Engineer: The target is a barstar family protein from Streptomyces, and the binder is an 84-residue minibinder. These are the sequences.
Target: MTEVALPFFDARSSVVHNRHRIDIDLLENGHVHRFMTRAALDAVVERIRLLGYLIHEISADTWHDERAMHRDLAAHLEFPNYYGHNLDAFNDVLRDIAVFSYGSDPSTTGTVLVLTDFDTFRVQYPQTAQTLLDMFAVQAHVALLGLHPMLCLVESTHVFEPVGATELDSA
Starting design: MSAIKLAELYNEELEEKDVAQVIFYDDNGYLANFAKFPDKTITITVAKRTDEELSEEQKEELEEFAYEIFGVGAGEYDIEIEVR

The two are predicted to dock like this:
């Protein structure tokens, strides 16, 4: 299996027309998408919901430290009790989500993680925030090859660095 | 045909691009994985999410597209189609 070069794309909500399926428009430009306002994010989430996605909406404003982040993710995505509360473990559970072990449902169109109010955590733990999104993009690309669309939609006023720190703001 | 490439793999050992691709077919509304193998097989997996079978016309369209996206001649590869 060839190692996959991972696209990372930071896109703003646009009034330019997504004339067909919003999920395909997003997936064409990456698995992680940033929205500068809650209103822009909510509008896209509603369109995604109508397409039959399983949506996990998590407010990051309670992520006062990395431990709080891990506990919150584990609770919302129903991680197993042995979850190690570290980023390597997070990468492993994303693989499990991709193959429908938990946190996902094969009867749905796909899986969407929505992170609202992400700025505070991103400022306090910038490397962890970036790695979280990078790992999601990596595993979501693999999941898409298995026909499981996965998207992460983030409310943030800050631009994220791309995977490998050199793909920043390709949106 | 209206098609959008969403993902692809590259085989570094063979320096071969597009070993597998995931495509959305706007005209058919299907997500599909096309994979080419060294044993001269191309597999086409369609994410239909319904009990409906693919029509013969749909199967022919998928086969023709497989030839196009991998740049191979008709009959050069064995085509296998699976629906999920």
């Amino acid at each position: 299996m060839t190692e996959v070069a991972l696209p990372f794309f930071d896109a703003r909500s646009s009034v330019v027309h997504n004339r067909h399926r919003i999920d395909i428009d997003l997936l064409e430009n990456g698995h992680v998408h940033r929205f500068m306002t809650r209103a822009a994010l909510d509008a896209v989430v509603e369109r995604i919901r109508l397409l039959g996605y399983l949506i996990h909406e998590i407010s990051a404003d309670t992520w006062h430290d990395e431990r709080a982040m891990h506990r919150d993710l584990a609770a919302h995505l129903e991680f197993p009790n042995y979850y190690g509360h570290n980023l390597d473990a997070f990468n492993d559970v994303l693989r499990d989500i991709a193959v429908f072990s938990y946190g996902s449902d094969p009867s749905t169109t796909g899986t969407v993680l929505v992170l609202t109010d992400f700025d505070t955590f991103r400022v306090q733990y910038p490397q962890t925030a970036q790695t979280l999104l990078d790992m999601f993009a990596v595993q979501a690309h693999v999941a898409l090859l298995g026909l499981h669309p996965m998207l992460c939609l983030v409310e943030s006023t800050h631009v994220f660095e791309p995977v490998g720190a050199t793909e920043l703001d390709s949106a | 045909m209206s098609a959008i490439k969403l993902a692809e793999l590259y085989n570094e050992e063979l320096e071969e691009k597009d070993v597998a691709q995931v495509i959305f077919y706007d005209d058919n509304g299907y997500l599909a994985n096309f994979a080419k193998f060294p044993d001269k097989t191309i597999t086409i997996t369609v994410a239909k999410r319904t009990d409906e079978e693919l029509s013969e016309e749909q199967k022919e369209e998928l086969e023709e597209f497989a030839y196009e996206i991998f740049g191979v001649g008709a009959g050069e590869y064995d085509i296998e189609i699976e629906v999920r």
How does the starting design sit?

Analyst: Its modelled contacts come mostly from strands. On the first, Ile4 packs on the target's Glu28, Leu6 on Ile24, Leu27 and Glu28, Ala7 on Leu144 and Leu145, and Leu9 on Leu145. On the third and fourth, Leu31, Asn33, Thr45 and Ala47 gather around the target's Leu147. The side chains of Asn33, Arg49 and Arg84 hydrogen-bond to target backbone at Leu145, Leu147 and Gly146. Both the structures and the binding outcomes here are computed estimates, not laboratory measurements.

Engineer: With the N11S + A32I variant, is the binder predicted to become less sticky toward the target?

Analyst: Yes, far less sticky by prediction, so the starting design remains the working design. Asn11, on strand 1, has no steady target contact, and Ala32, on strand 3, only grazes Leu147. With both substitutions, the model finds no dependable placement on the target. The old contacts don't explain so large a drop.

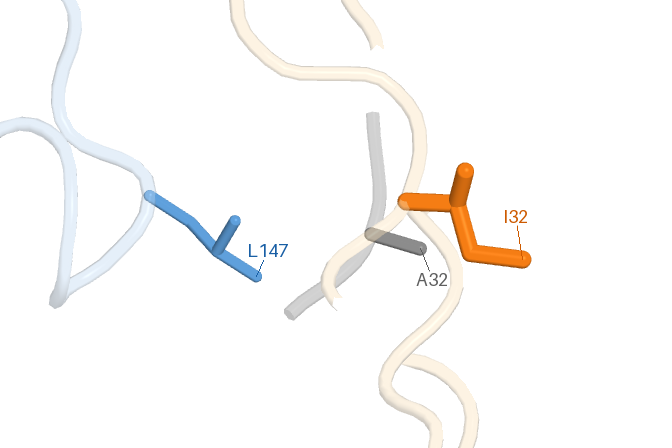
Close-up of A32I, with the old side chain in gray, the new one in orange and the target's Leu147 in blue. The close-ups each come from a single predicted structure, whose polar contacts are dashed; the description keeps to bonds found in a majority of the models.

Engineer: If I introduce S2Q + D18E + G29E instead, does predicted binding go down?

Analyst: No, it goes up, and all three substitutions carry forward. Gly29, on strand 3, merely brushes the target's Arg21; Glu29 packs on Arg21 and Ile24. Opposite charges probably help there. Gln2 and Glu18 add only light touches, to Arg19 and Leu145. The pose also shifts, bringing Ala20 onto Leu144 and Leu145 and Val22 onto Ile24, while Arg49 loses its bond to Leu147. The gain belongs to the set, not to Glu29 alone.

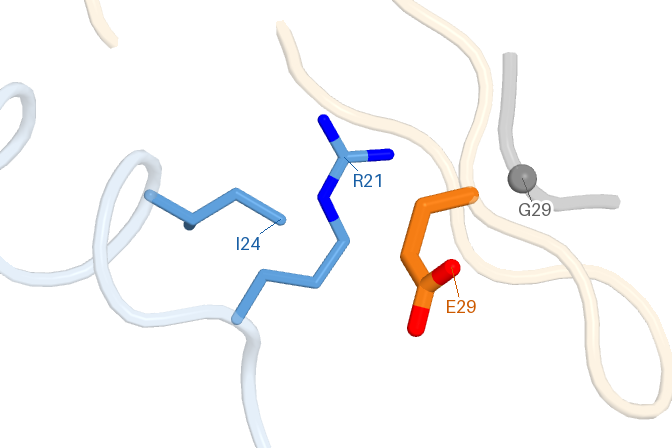
Close-up of G29E with the target's Arg21 and Ile24.

Engineer: Next is A7M + L9Q + E18R on strands 1 and 2. Does it retain, exceed or fall short of the working design's predicted binding?

Analyst: It falls far short, so none of it is kept. Met7 still packs on His141, Leu144 and Leu145, as Ala7 does. Gln9 keeps Leu145 but loses Leu168, and Arg18 now packs on Leu145. Elsewhere, Glu8's backbone hydrogen bond to His141 and Ala20's packing on Leu145 disappear. Methionine's extra bulk may disturb a close fit, but the three changes can't be separated.

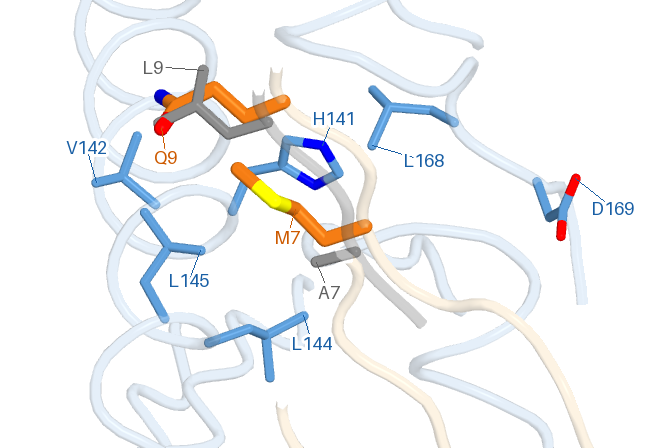
Close-up of A7M and L9Q with the target's His141, Val142, Leu144, Leu145, Leu168 and Asp169.

Engineer: Does I4R + E8H + L9N make this a weaker predicted binder?

Analyst: Yes, much weaker, and the working design stands. Ile4 packs on Glu28, Glu8 bonds to His141 through its backbone, and Leu9 packs on Leu145 and Leu168. The variant has no trustworthy modelled placement, so its new contacts can't be read. Arg4 could attract Glu28 by charge, which suggests that a charge match alone isn't enough to rescue this combination.

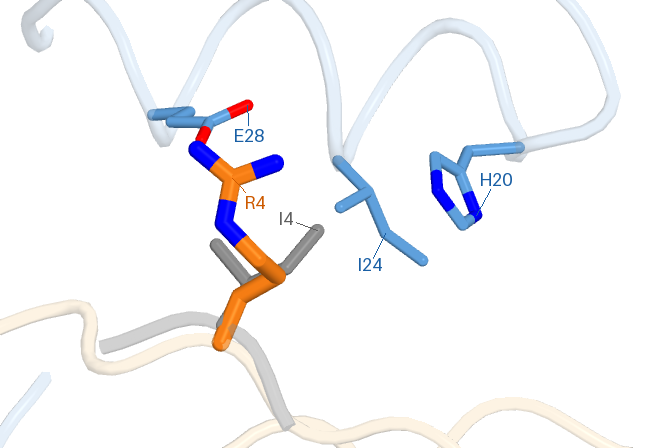
Close-up of I4R, laid onto the earlier pose, with the target's His20, Ile24 and Glu28.

Engineer: How should L6V + F24L rank against the working design in predicted binding?

Analyst: Well below it, so Leu6 and Phe24 stay. Leu6 packs on the target's Leu27, Glu28 and Leu144, while Phe24, on strand 2, packs on Ile24. The model can't place the variant with confidence. Valine is smaller than leucine, and leucine lacks phenylalanine's ring, so lost bulk is a plausible cause, though the pair is tested together.

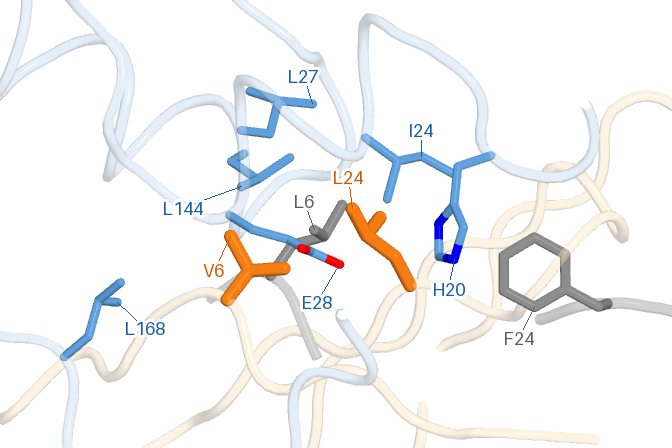
Close-up of L6V and F24L with the target's His20, Ile24, Leu27, Glu28, Leu144 and Leu168.

Engineer: With V19M + N33I + R49S, is the binder predicted to become less sticky?

Analyst: Yes, a great deal less, and the design is set aside. Val19 only skims Leu145. Asn33 does more: its side chain hydrogen-bonds to Leu145's backbone and packs on Leu147. In the working design, Arg49 bonds to Ser107's backbone and to Thr109. Isoleucine's side chain cannot hydrogen-bond, a likely cost at position 33, but the variant has no reliable pose to confirm it.

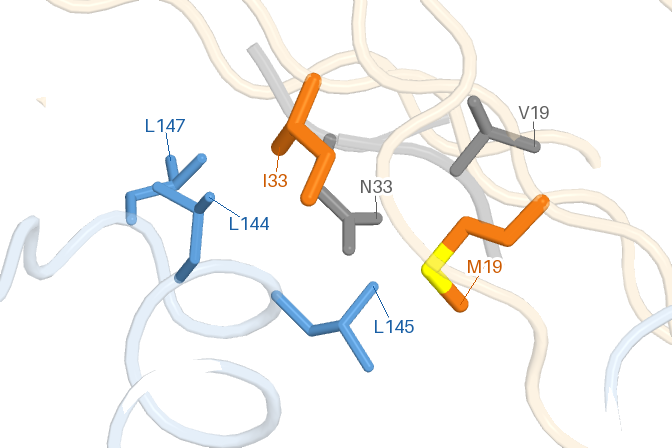
Close-up of N33I and V19M, laid onto the earlier pose, with the target's Leu144, Leu145 and Leu147.

Engineer: So if I introduce E29Q + T45M, does predicted binding go down?

Analyst: Yes, it drops sharply; Glu29 and Thr45 remain. Gln29 trades packing on Arg21 and Ile24 for faint touches to Arg21, Leu51 and Thr109. Met45 grazes Leu147, where Thr45 packs. The pose shifts, and Ala20, Val22 and Leu31 lose packing on the target's helices. Glutamine has no charge to attract Arg21, which may contribute.

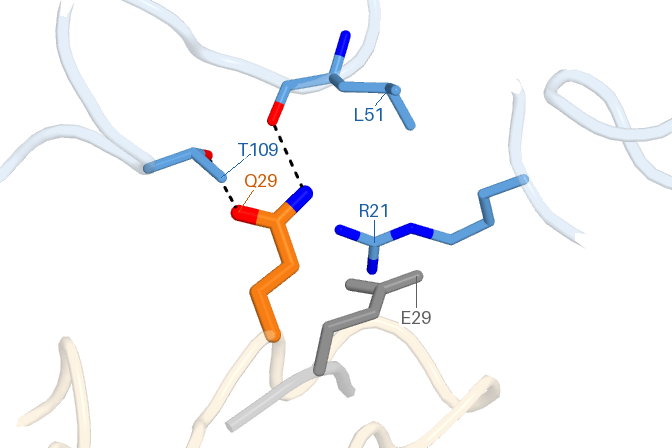
Close-up of E29Q, the old binder laid onto the new pose, with the target's Arg21, Leu51 and Thr109.

Engineer: Does Q2K + A47F + R49V retain, exceed or fall short of the working design's predicted binding?

Analyst: It falls far short and is not carried forward. Lys2 swaps a light touch on Arg19 for light touches on the target's Val4 and Phe9. Phe47 still packs on Leu147, as Ala47 does. Val49 loses both of Arg49's hydrogen-bonding partners, which fits a side chain that cannot form such bonds. The pose moves too, so the blame stays shared.

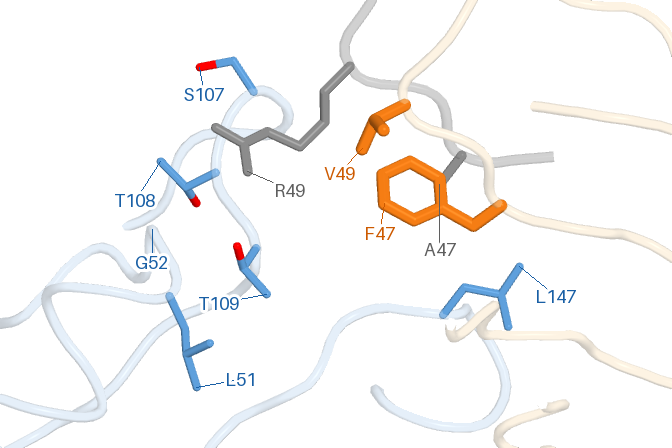
Close-up of R49V and A47F with the target's Leu51, Gly52, Ser107, Thr108, Thr109 and Leu147.

Engineer: Does K17R + F24V + E29D make this a weaker predicted binder?

Analyst: Yes, plainly weaker, so the working design is unchanged. Arg17 gains only a glancing touch on Ala171. Val24 still packs on Ile24, but Asp29 reaches Arg21 without Ile24. The shifted pose also costs Ala20 and Leu31 their packing on Leu144, and Val22 its packing on Ile24. Aspartate keeps the negative charge but is shorter than glutamate, perhaps too short to serve both neighbors.

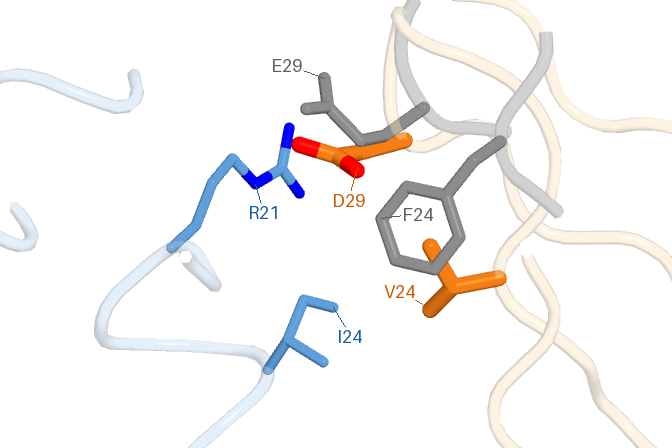
Close-up of E29D and F24V, the old binder laid onto the new pose, with the target's Arg21 and Ile24.

Engineer: How should A7L + V19T rank against the working design in predicted binding?

Analyst: Far below it, so neither substitution stays. Ala7 packs on His141, Leu144 and Leu145; Val19 barely meets Leu145. The variant's placement is too uncertain to read. Leucine is much larger than alanine, so crowding at position 7 is a reasonable suspicion, though V19T comes with it.

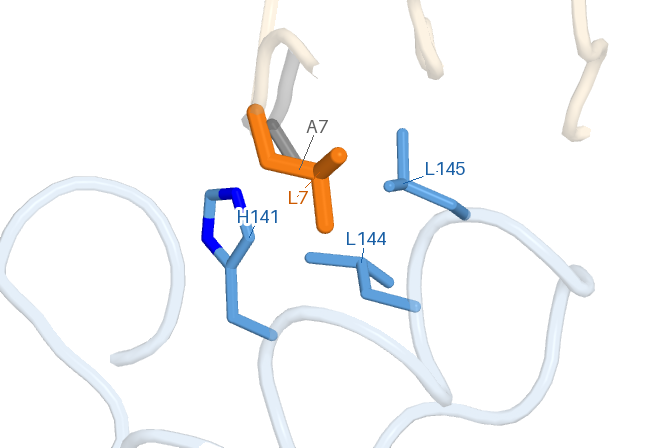
Close-up of A7L, laid onto the earlier pose, with the target's His141, Leu144 and Leu145.

Engineer: With L6I + R49H, is the binder predicted to become less sticky?

Analyst: Yes, much less sticky, and the working design holds. Ile6 keeps Leu27 and Leu144 but loses Glu28. His49 just touches Thr109, without Arg49's hydrogen bonds to Thr109 and Ser107's backbone. Ala20 also loses Leu144 as the pose shifts. Isoleucine is as greasy as leucine, so side-chain shape may matter at position 6, but this pair can't settle it.

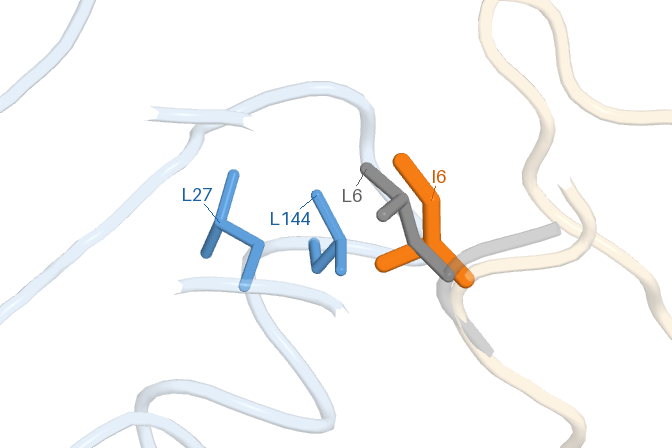
Close-up of L6I, the old binder laid onto the new pose, with the target's Leu27 and Leu144.

Engineer: If I introduce V22P + F24Y + E29I, does predicted binding go down?

Analyst: Yes, by a wide margin, and all three are dropped. Val22 and Phe24 pack on Ile24, and Glu29 packs on both Arg21 and Ile24. With the trio in place, no credible pose emerges. Proline tends to disrupt strands, so V22P is one plausible culprit, but not a proven one.

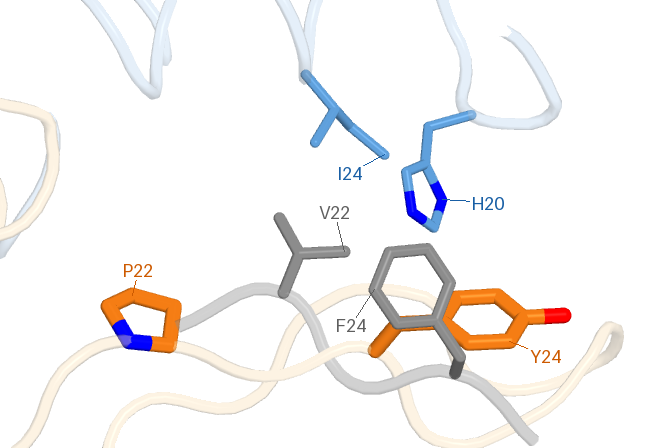
Close-up of F24Y and V22P, laid onto the earlier pose, with the target's His20 and Ile24.

Engineer: Does I4N + E18V + V22M retain, exceed or fall short of the working design's predicted binding?

Analyst: It falls short, clearly but not drastically, and is left behind. Asn4 hydrogen-bonds to Glu28 where Ile4 packs on it. Val18 packs on Leu145 more firmly than Glu18, and Met22 still packs on Ile24. These contacts look respectable and don't explain the loss.

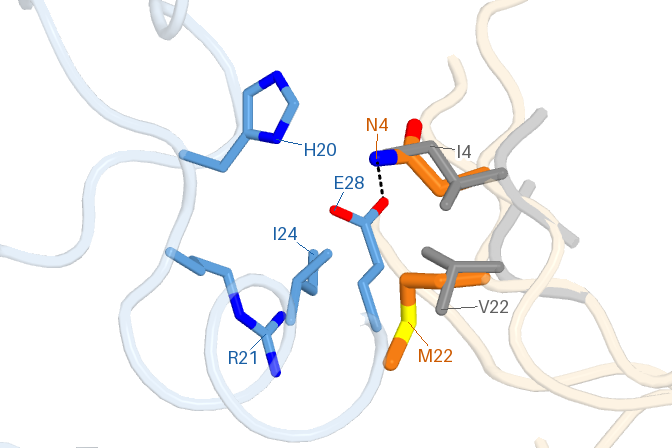
Close-up of I4N and V22M with the target's His20, Arg21, Ile24 and Glu28.

Engineer: Does K17R + V22I + E29G make this a weaker predicted binder?

Analyst: Yes, far weaker, so Glu29 stays. Arg17, like Lys17, finds no steady partner. Ile22 leaves Ile24 and only brushes Leu144, while Gly29 retreats to a slight touch on Arg21. Glu8's backbone bond to His141 and Ala20's packing on Leu144 vanish as the pose shifts. Glycine has no side chain to engage Arg21, a likely part of the loss.

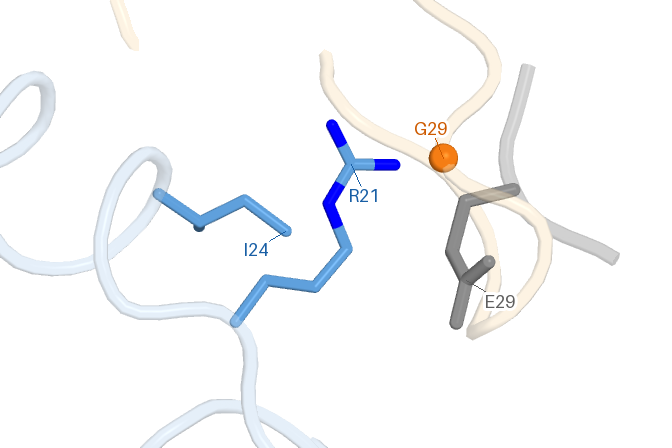
Close-up of E29G with the target's Arg21 and Ile24.

Engineer: How should Q21Y + A32I rank against the working design in predicted binding?

Analyst: Above it, so both substitutions join the working design. Yet Tyr21, on strand 2, has no steady target contact, just like Gln21, and Ile32 grazes Leu147 much as Ala32 does. The contacts don't explain the improvement. A32I also appears beside N11S in the first variant, so its effect seems to depend on its company or background.

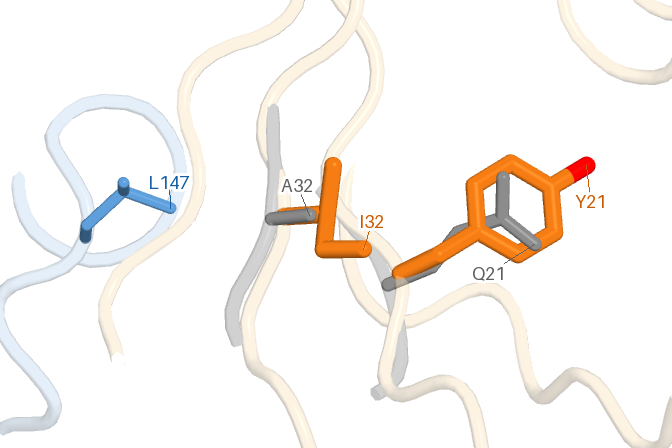
Close-up of A32I and Q21Y with the target's Leu147.

Engineer: With L9E + Q58F, is the binder predicted to become less sticky?

Analyst: No, it becomes stickier, and both substitutions are kept. Leu9 packs on Leu145; Glu9 retains that packing and adds a hydrogen bond to His141. That polar partner may favor glutamate. Phe58, on the binder's helix, has no steady target contact, as with Gln58. The pose shifts as well, so the credit remains joint.

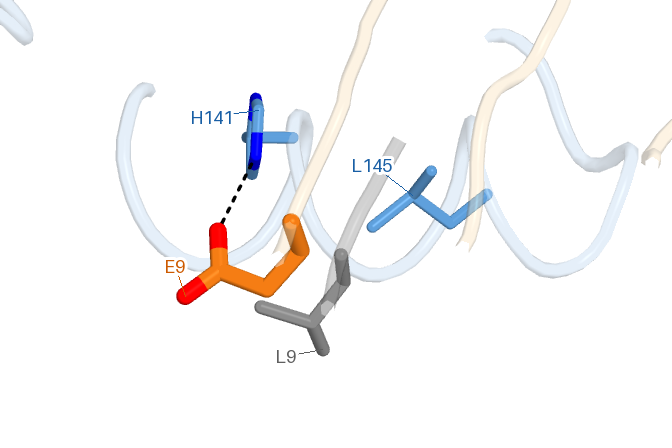
Close-up of L9E with the target's His141 and Leu145.

Engineer: Which design is the overall best, and what does it carry?

Analyst: This last one. It combines S2Q, D18E, G29E, Q21Y, A32I, L9E and Q58F, and is predicted to bind far better than the starting design.
Final design: MQAIKLAEEYNEELEEKEVAYVIFYDDNEYLINFAKFPDKTITITVAKRTDEELSEEFKEELEEFAYEIFGVGAGEYDIEIEVR

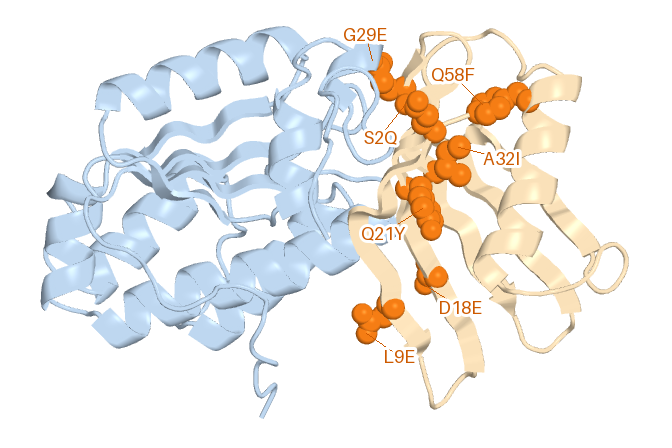
The whole final complex, with the target in pale blue, the binder in pale orange and the side chains that differ from the start as orange spheres.

Engineer: What does this target want from a binder?

Analyst: The predictions favor a strand surface that is mostly greasy, with polar groups at a few chosen points. Ile4 and Leu6 cover Glu28, Leu27 and Leu144; every replacement tried at either position sits in a losing design. Position 7 appears to want a small residue: Ala7 packs on Leu144 and Leu145, and the designs with methionine or leucine there fall far behind.

Position 9 can be polar if the residue suits His141 and Leu145. Glutamate appears in a winning pair, glutamine and asparagine in losing groups. At 29, glutamate is favored: it packs on Arg21 and forms a salt bridge with it in the final model. Glycine, glutamine, aspartate and isoleucine all do worse there, always alongside other changes.

Ala20, Val22 and Phe24 cover Leu144, Leu145 and Ile24, so modest greasy residues at 20 and 22 and an aromatic at 24 are the safer choices; proline at 22 is best avoided. Around Leu147, the predictions favor keeping Leu31, Asn33, Thr45 and Ala47, with Asn33 also bonding to Leu145's backbone. Arg49 is less clear: replacing it accompanies large losses, yet it is not among the final design's main contacts. Since nearly every design mixes substitutions, these are preferences to test one at a time, not settled rules.